Designing a minibinder against a Bacteroidota prevent-host-death protein

The target, a prevent-host-death protein from Bacteroidota: MNLQYITDAKGHKSAVQLPLKDWEQIQKDLSELERLRNKKLFMTELAEAVEEMKLIKEGKKQARNAEDFLNEL

The starting binder, 73 residues in four helices: DEIRRVVERNLSEEGIKELERWRDLAVEVVLNKSEKAREELLEKARELKGSPYAEPIARAAFRAGYREALALQ

The site is mostly helical. One stretch of the target presents hydrophobic Phe42, Met43, Leu46, Ala49, Val50, Met53 and Ile56 alongside acidic Glu45, Glu48 and Glu52. A target loop through Ala63, Arg64 and Asn65 leads to a second hydrophobic patch at Ala66, Phe69, Leu70 and Leu73.

All structures and binding outcomes here are computed, not measured. Each round makes one or more swaps in the template, the best binder so far. Residues belong to the binder unless marked as the target's.

1. True or false: swapping asparagine 10 to methionine, isoleucine 16 to proline and phenylalanine 62 to glutamine leaves predicted binding about equal? False; it is worse. In the template, Asn10 rests on target Val50 and Phe62 on target Leu73. The variant cannot be placed reliably. Proline may disturb helix 2, and glutamine may suit the hydrophobic patch poorly, but neither effect is isolated.

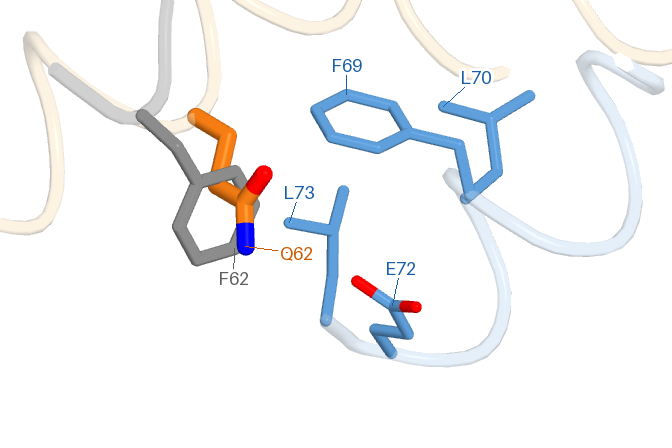
Phenylalanine 62 to glutamine, with the old side chain gray, the new one orange, and target residues including Phe69, Leu70 and Leu73 blue. These views use one predicted model apiece and draw its polar contacts as dashes; only those that persist from model to model count as bonds in the text.

2. Would asparagine 10 to aspartate, leucine 42 to isoleucine and alanine 71 to tryptophan make predicted binding worse or better? Worse. Leu42 lies against target Leu70 in the template, while Ala71 only grazes the target. With no dependable model of the new complex, the contacts cannot say which swap hurts.

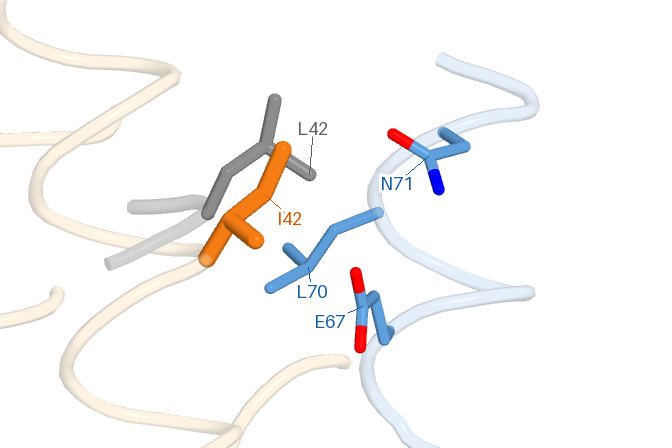
Leucine 42 to isoleucine, near target Glu67, Leu70 and Asn71.

3. Is the arginine 59 to tyrosine variant predicted to be the better binder? Yes, by far, and it becomes the template. Arg59, on helix 4, touches target Phe69 and forms a salt bridge with target Glu52, but sits near the target's positive Lys61. Tyr59 keeps the phenylalanine contact and also lies against target Arg64, Asn65 and Ala66. A neutral ring seems to suit this loop and its positive surroundings better than another positive charge.

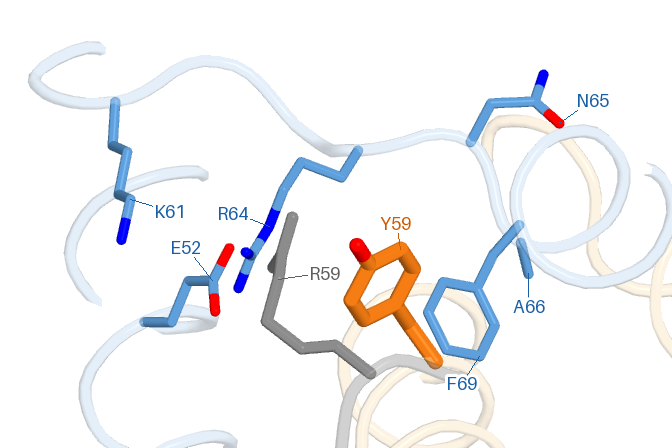
Arginine 59 to tyrosine, with target Glu52, Lys61, Arg64, Asn65, Ala66 and Phe69.

4. True or false: the arginine 63 to tyrosine variant and the template are predicted to bind about equally? False; the variant is far worse. Arg63 forms salt bridges with target Glu45 and Glu48, and the variant has no convincing bound arrangement. Only one helical turn from position 59, the surface is acidic and probably needs a charge that tyrosine lacks.

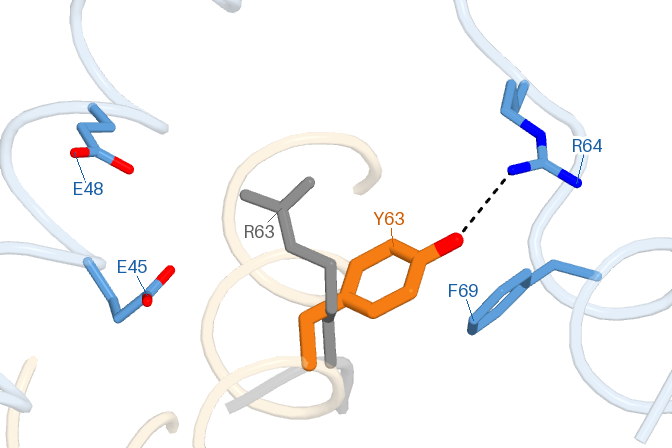
Arginine 63 to tyrosine, with target Glu45, Glu48, Arg64 and Phe69.

5. Would proline 56 to valine weaken or strengthen predicted binding? It weakens it greatly. Pro56, early in helix 4, touches target Ile56; valine also reaches target Ala49, Glu52 and Ala63. However, Tyr59 loses its packing against target Asn65, as does Arg46 against target Glu67. The local gain may come at the expense of the surrounding fit.

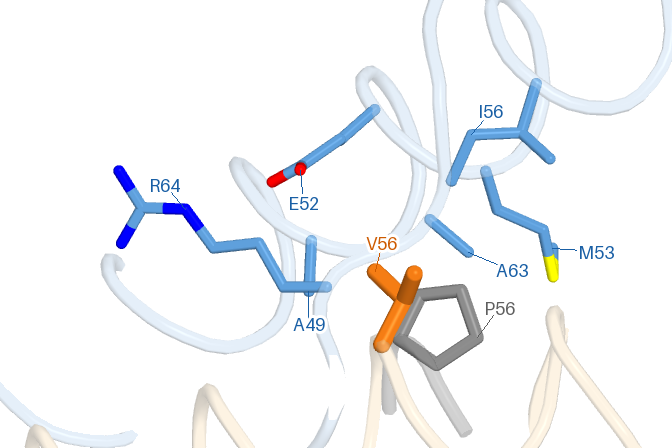
Proline 56 to valine, among target Ala49, Glu52, Ile56 and Ala63.

6. Do asparagine 10 to alanine, leucine 11 to tyrosine and glutamate 68 to arginine give a better predicted binder? No, a far worse one. In the template, Asn10 meets target Val50, while Leu11 and Glu68 only brush target Leu46 and Asn38, respectively. The variant's placement is uncertain, leaving the drop unexplained.

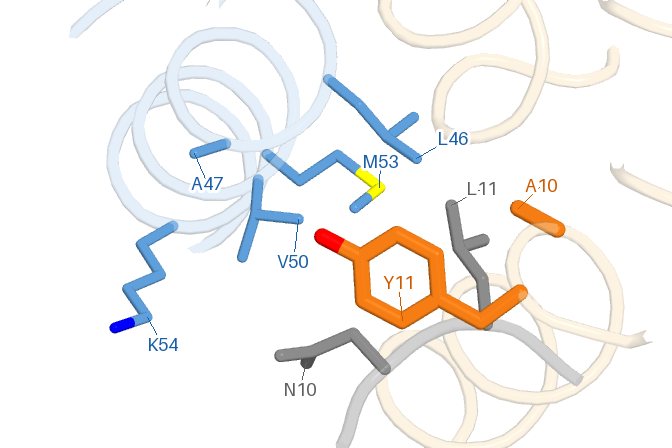
Leucine 11 to tyrosine and asparagine 10 to alanine, near target Leu46 and Val50.

7. True or false: valine 27 to glutamate, proline 56 to isoleucine and tyrosine 59 to arginine leave predicted binding much the same? False; it is far worse. Position 27 makes no lasting target contact either way, and Ile56 adds packing against target Glu52 and Met53. Arg59 recovers its salt bridge but gives up the loop packing and sits near the like charge of target Arg64. Given round 3, losing tyrosine is a likely contributor.

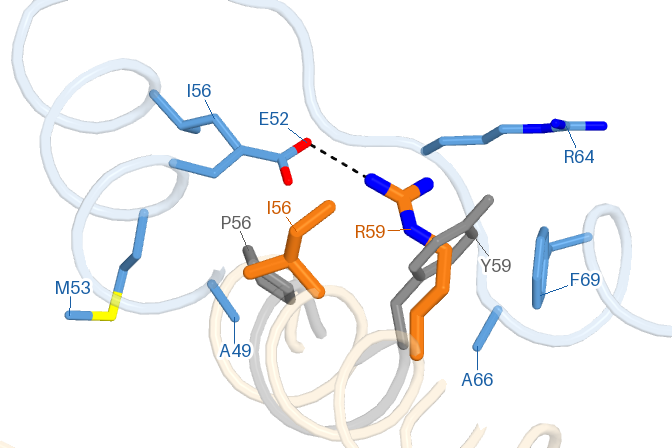
Tyrosine 59 to arginine and proline 56 to isoleucine, with target Glu52, Met53, Arg64 and Phe69.

8. Would valine 6 to alanine, proline 56 to valine and tyrosine 59 to arginine help or harm predicted binding? They harm it greatly. Ala6 loses valine's hold on target Ala47 and Val50, and Arg59 again lies near target Arg64. Val56 gains contact with target Ala49 and Glu52, which apparently does not compensate.

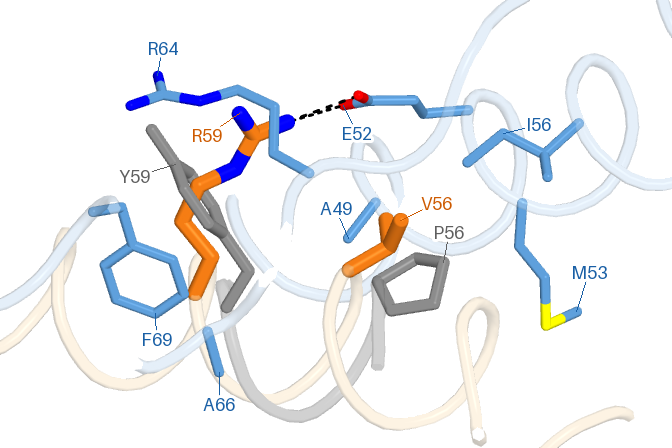
Tyrosine 59 to arginine and proline 56 to valine, with target Ala49, Glu52, Arg64 and Phe69.

9. Is a variant with glutamate 13 to aspartate, glutamate 55 to leucine and tyrosine 59 to lysine predicted to bind better? No, far worse. No trustworthy complex emerges. Glu13 has no steady target partner, but Glu55 hydrogen-bonds to the backbone of target Ala66, beside the surface Tyr59 covers. Replacing both Glu55 and Tyr59 plausibly loosens the grip around the loop.

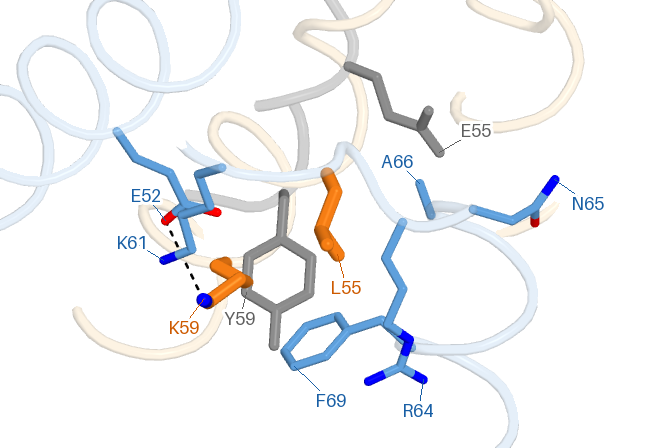
Tyrosine 59 to lysine and glutamate 55 to leucine, beside target Arg64, Asn65, Ala66 and Phe69.

10. True or false: predicted binding holds steady with arginine 4 to histidine, arginine 63 to phenylalanine and tyrosine 66 to histidine? False; it falls sharply. His4 relieves a like-charge pairing with target Lys39 and touches target Met43. But Phe63 forfeits the salt bridges to target Glu45 and Glu48, and His66 leaves target Phe69 and Leu73. The lost charge echoes round 4, though the lost packing may matter too.

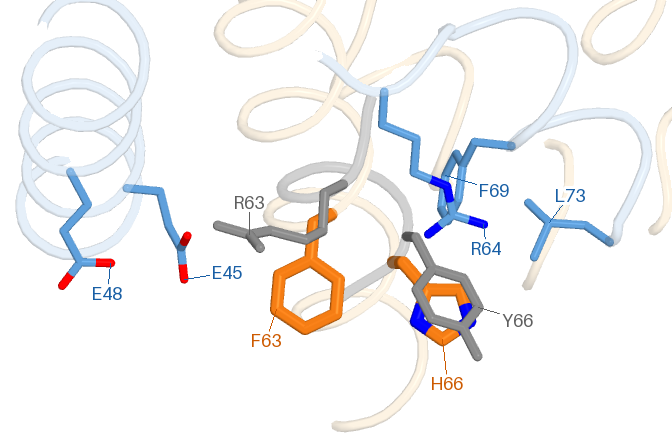
Arginine 63 to phenylalanine and tyrosine 66 to histidine, with target Glu45, Glu48, Phe69 and Leu73.

11. Would valine 7 to isoleucine, leucine 11 to tyrosine and proline 56 to valine make predicted binding worse or better? Better, and all three enter the template. The binder shifts: position 7 moves from target Met43, Leu46 and Ala47 to target Val50, Tyr11 settles on target Leu46, and Val56 meets target Ala49 and Glu52. Asp1 gains a salt bridge to target Lys57, and Ile3 reaches target Met53. Tyr11 and Val56 both appear in earlier, poorer variants, so the benefit probably depends on the combination and its new seating.

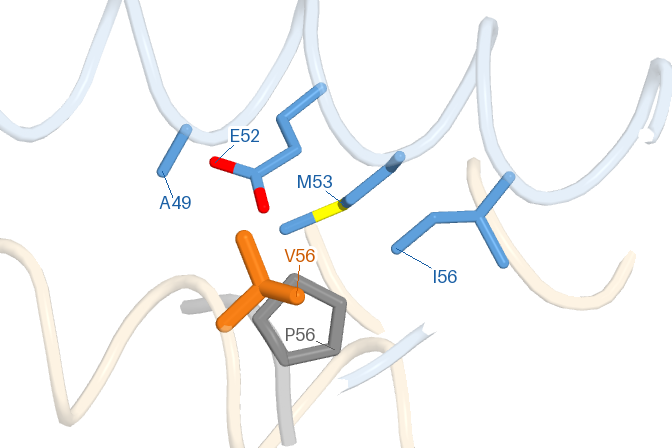
Proline 56 to valine, with target Ala49, Glu52, Met53 and Ile56.

12. Do proline 52 to isoleucine, glutamate 55 to asparagine and glutamate 68 to arginine give a better predicted binder? Yes, and it becomes the template. Ile52 rests against target Ile56 and Ala63, where proline hardly reaches. Asn55 keeps the hydrogen bond to the backbone of target Ala66 and adds one to that of target Arg64; its amide can both donate and accept. Arg68 still touches target Asn38 but loses glutamate's hydrogen bond. A closer fit to the loop may explain the gain, though no swap is tested alone.

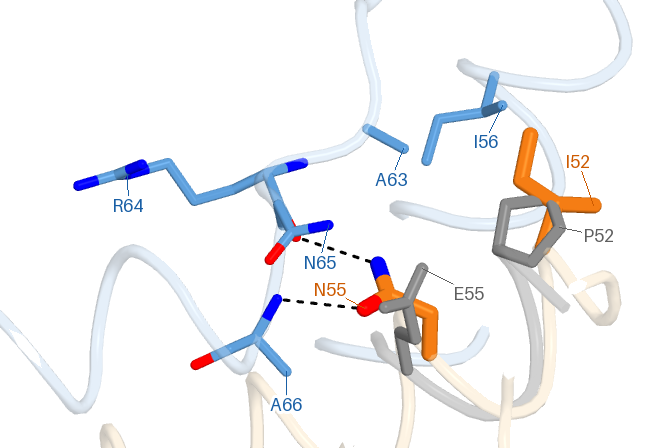
Glutamate 55 to asparagine and proline 52 to isoleucine, with target Ile56, Ala63, Arg64 and Ala66.

13. True or false: a variant with arginine 46 to tyrosine, alanine 60 to methionine and arginine 68 to leucine is predicted to match the template? False; it does worse. Met60 spreads across target Phe42, Glu45, Leu46 and Ala49, well beyond alanine's reach. Yet Tyr46 loses the salt bridge to target Glu67, and Leu68 lets go of target Asn38. Those losses may outweigh the packing, or methionine may crowd the interface.

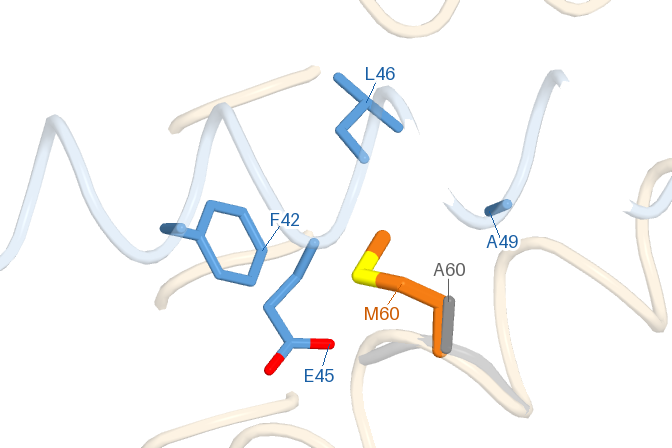
Alanine 60 to methionine, among target Phe42, Glu45, Leu46 and Ala49.

14. Would leucine 19 to tyrosine, glutamate 20 to glutamine and alanine 45 to tryptophan lower or raise predicted affinity? They lower it steeply. In the template, Leu19 nestles against target Phe42 and Leu46, Glu20 pairs with target Lys39, and Ala45 sits against target Glu67. The variant finds no reliable position, perhaps because large rings enter snug spaces while a salt bridge disappears.

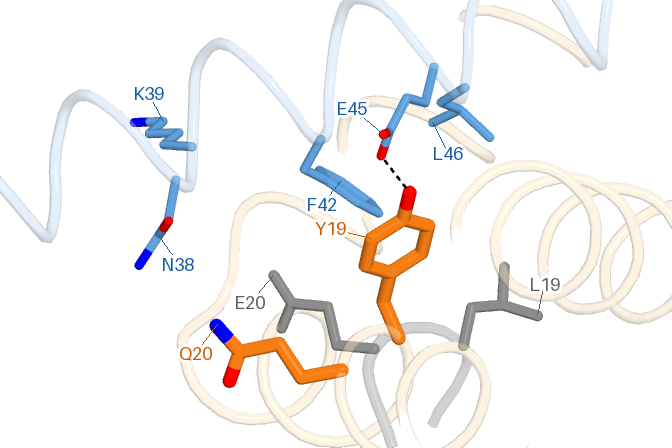
Leucine 19 to tyrosine and glutamate 20 to glutamine, near target Lys39, Phe42 and Leu46.

15. Is binding predicted to improve with tyrosine 11 to phenylalanine, leucine 19 to glutamate and asparagine 55 to arginine? No, it becomes far worse. The new contacts are too uncertain to read. Glu19 would put a charge against the target's hydrophobic Phe42 and Leu46, and Arg55 may be too long to reproduce asparagine's hydrogen bonds. Phe11 also lacks the hydroxyl to bond with the backbone of target Leu46, though that need not be costly.

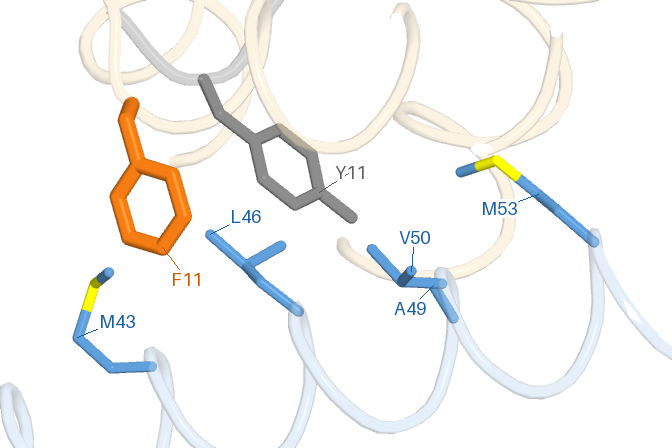
Tyrosine 11 to phenylalanine, with the variant overlaid on the template's pose near target Leu46 and Val50.

16. True or false: alanine 45 to valine, arginine 67 to threonine and arginine 68 to glutamine make little difference to predicted binding? False; it worsens. Val45 still touches target Glu67, and Gln68 target Asn38. Thr67, however, trades salt bridges with target Glu45 and Glu48 for contact with target Leu41, and Asp1 loses its pairing with target Lys57. Poorer charge matching is a plausible cause.

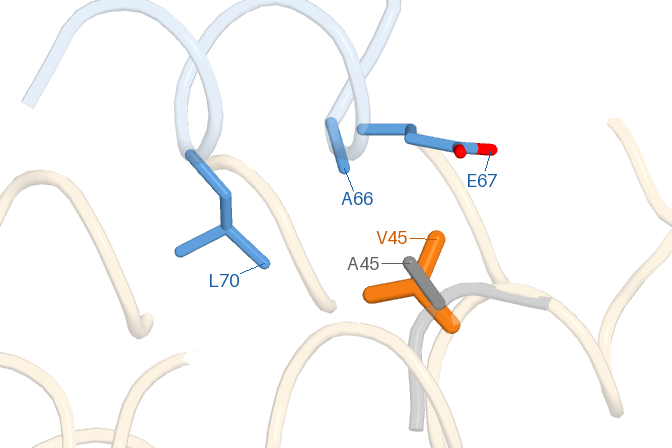
Alanine 45 to valine, beside target Ala66, Glu67 and Leu70.

17. Would isoleucine 7 to valine, isoleucine 57 to leucine and alanine 61 to valine make predicted binding worse or better? Neither; it is about the same, and the template stays. Val7 eases away from target Val50 and Leu57 from target Met53, while Val61 closes on target Phe42. These modest hydrophobic changes may offset one another.

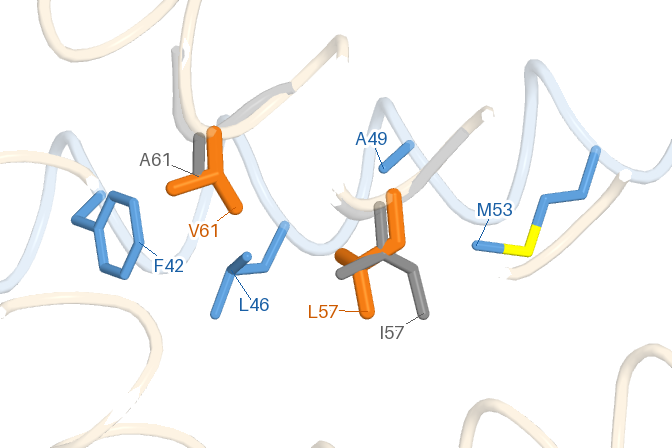
Isoleucine 57 to leucine and alanine 61 to valine, with target Phe42, Leu46, Ala49 and Met53.

18. Do tyrosine 11 to leucine, glutamate 20 to proline and asparagine 55 to leucine give a better predicted binder? No, a far worse one. The modelled complex is unreliable, but chemistry suggests reasons. Pro20 cannot pair with target Lys39 and may kink helix 2, while the Leu55 side chain cannot hydrogen-bond to the target's backbone.

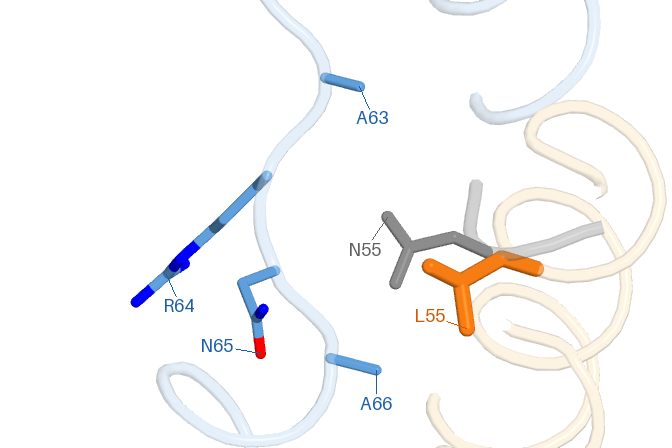
Asparagine 55 to leucine, beside target Ala63, Arg64, Asn65 and Ala66.

19. True or false: asparagine 10 to tyrosine, tyrosine 11 to leucine and isoleucine 52 to glutamate leave predicted binding about equal? True, and the template stays. Position 10 has no steady target contact before or after. Leu11 still packs against target Leu46 without the hydrogen bond, and Glu52 keeps contact with target Ile56 and Ala63. Neither Tyr11 nor Ile52 appears indispensable here.

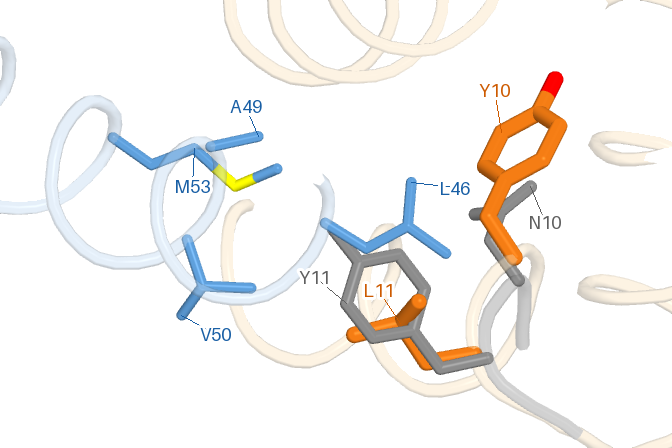
Tyrosine 11 to leucine and asparagine 10 to tyrosine, near target Leu46, Val50 and Met53.

The best design is the template from round 12, predicted to bind far better than the start and modelled with a confident interface. It carries forward Ile7, Tyr11, Ile52, Asn55, Val56, Tyr59 and Arg68.

Its sequence: DEIRRVIERNYSEEGIKELERWRDLAVEVVLNKSEKAREELLEKARELKGSIYANVIAYAAFRAGYRRALALQ

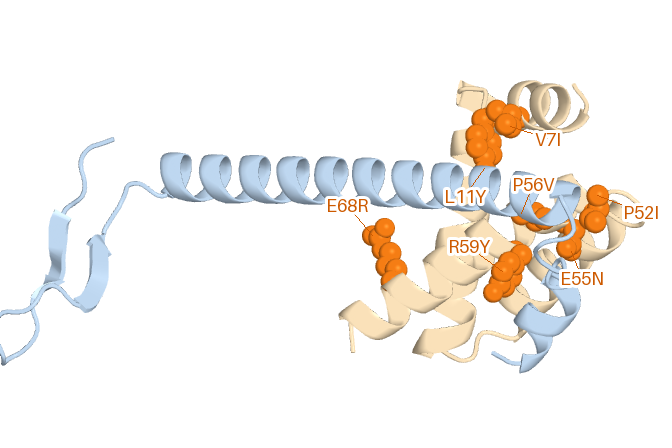
The final complex, with the target pale blue, the binder pale orange and side chains that differ from the start as orange spheres.

The predictions favor a binder whose helix 4 matches both the target's loop and its acidic stripe. The clearest evidence supports tyrosine at 59, against target Arg64, Ala66 and Phe69, and arginine at 63, facing the target's glutamates. Combined swaps also suggest keeping a positive charge at 67 and a short hydrogen-bonding side chain, such as asparagine, at 55.

Around that core, they favor well-fitted hydrophobic residues: positions 3, 7, 11, 16, 19, 56 and 57 along the target's Phe42 to Met53 face, and 41, 42, 62 and 66 on its Phe69, Leu70 and Leu73 patch. At the edges, Asp1, Glu20 and Arg46 pair with target Lys57, Lys39 and Glu67, respectively.

They disfavor a positive charge at 59 or an aromatic ring at 63 and, less certainly, proline within helix 2 or charge and extra bulk at 19. Added contact alone is a poor guide: valine at 56 lowers predicted binding by itself, yet belongs to the best design alongside the swaps at 7 and 11.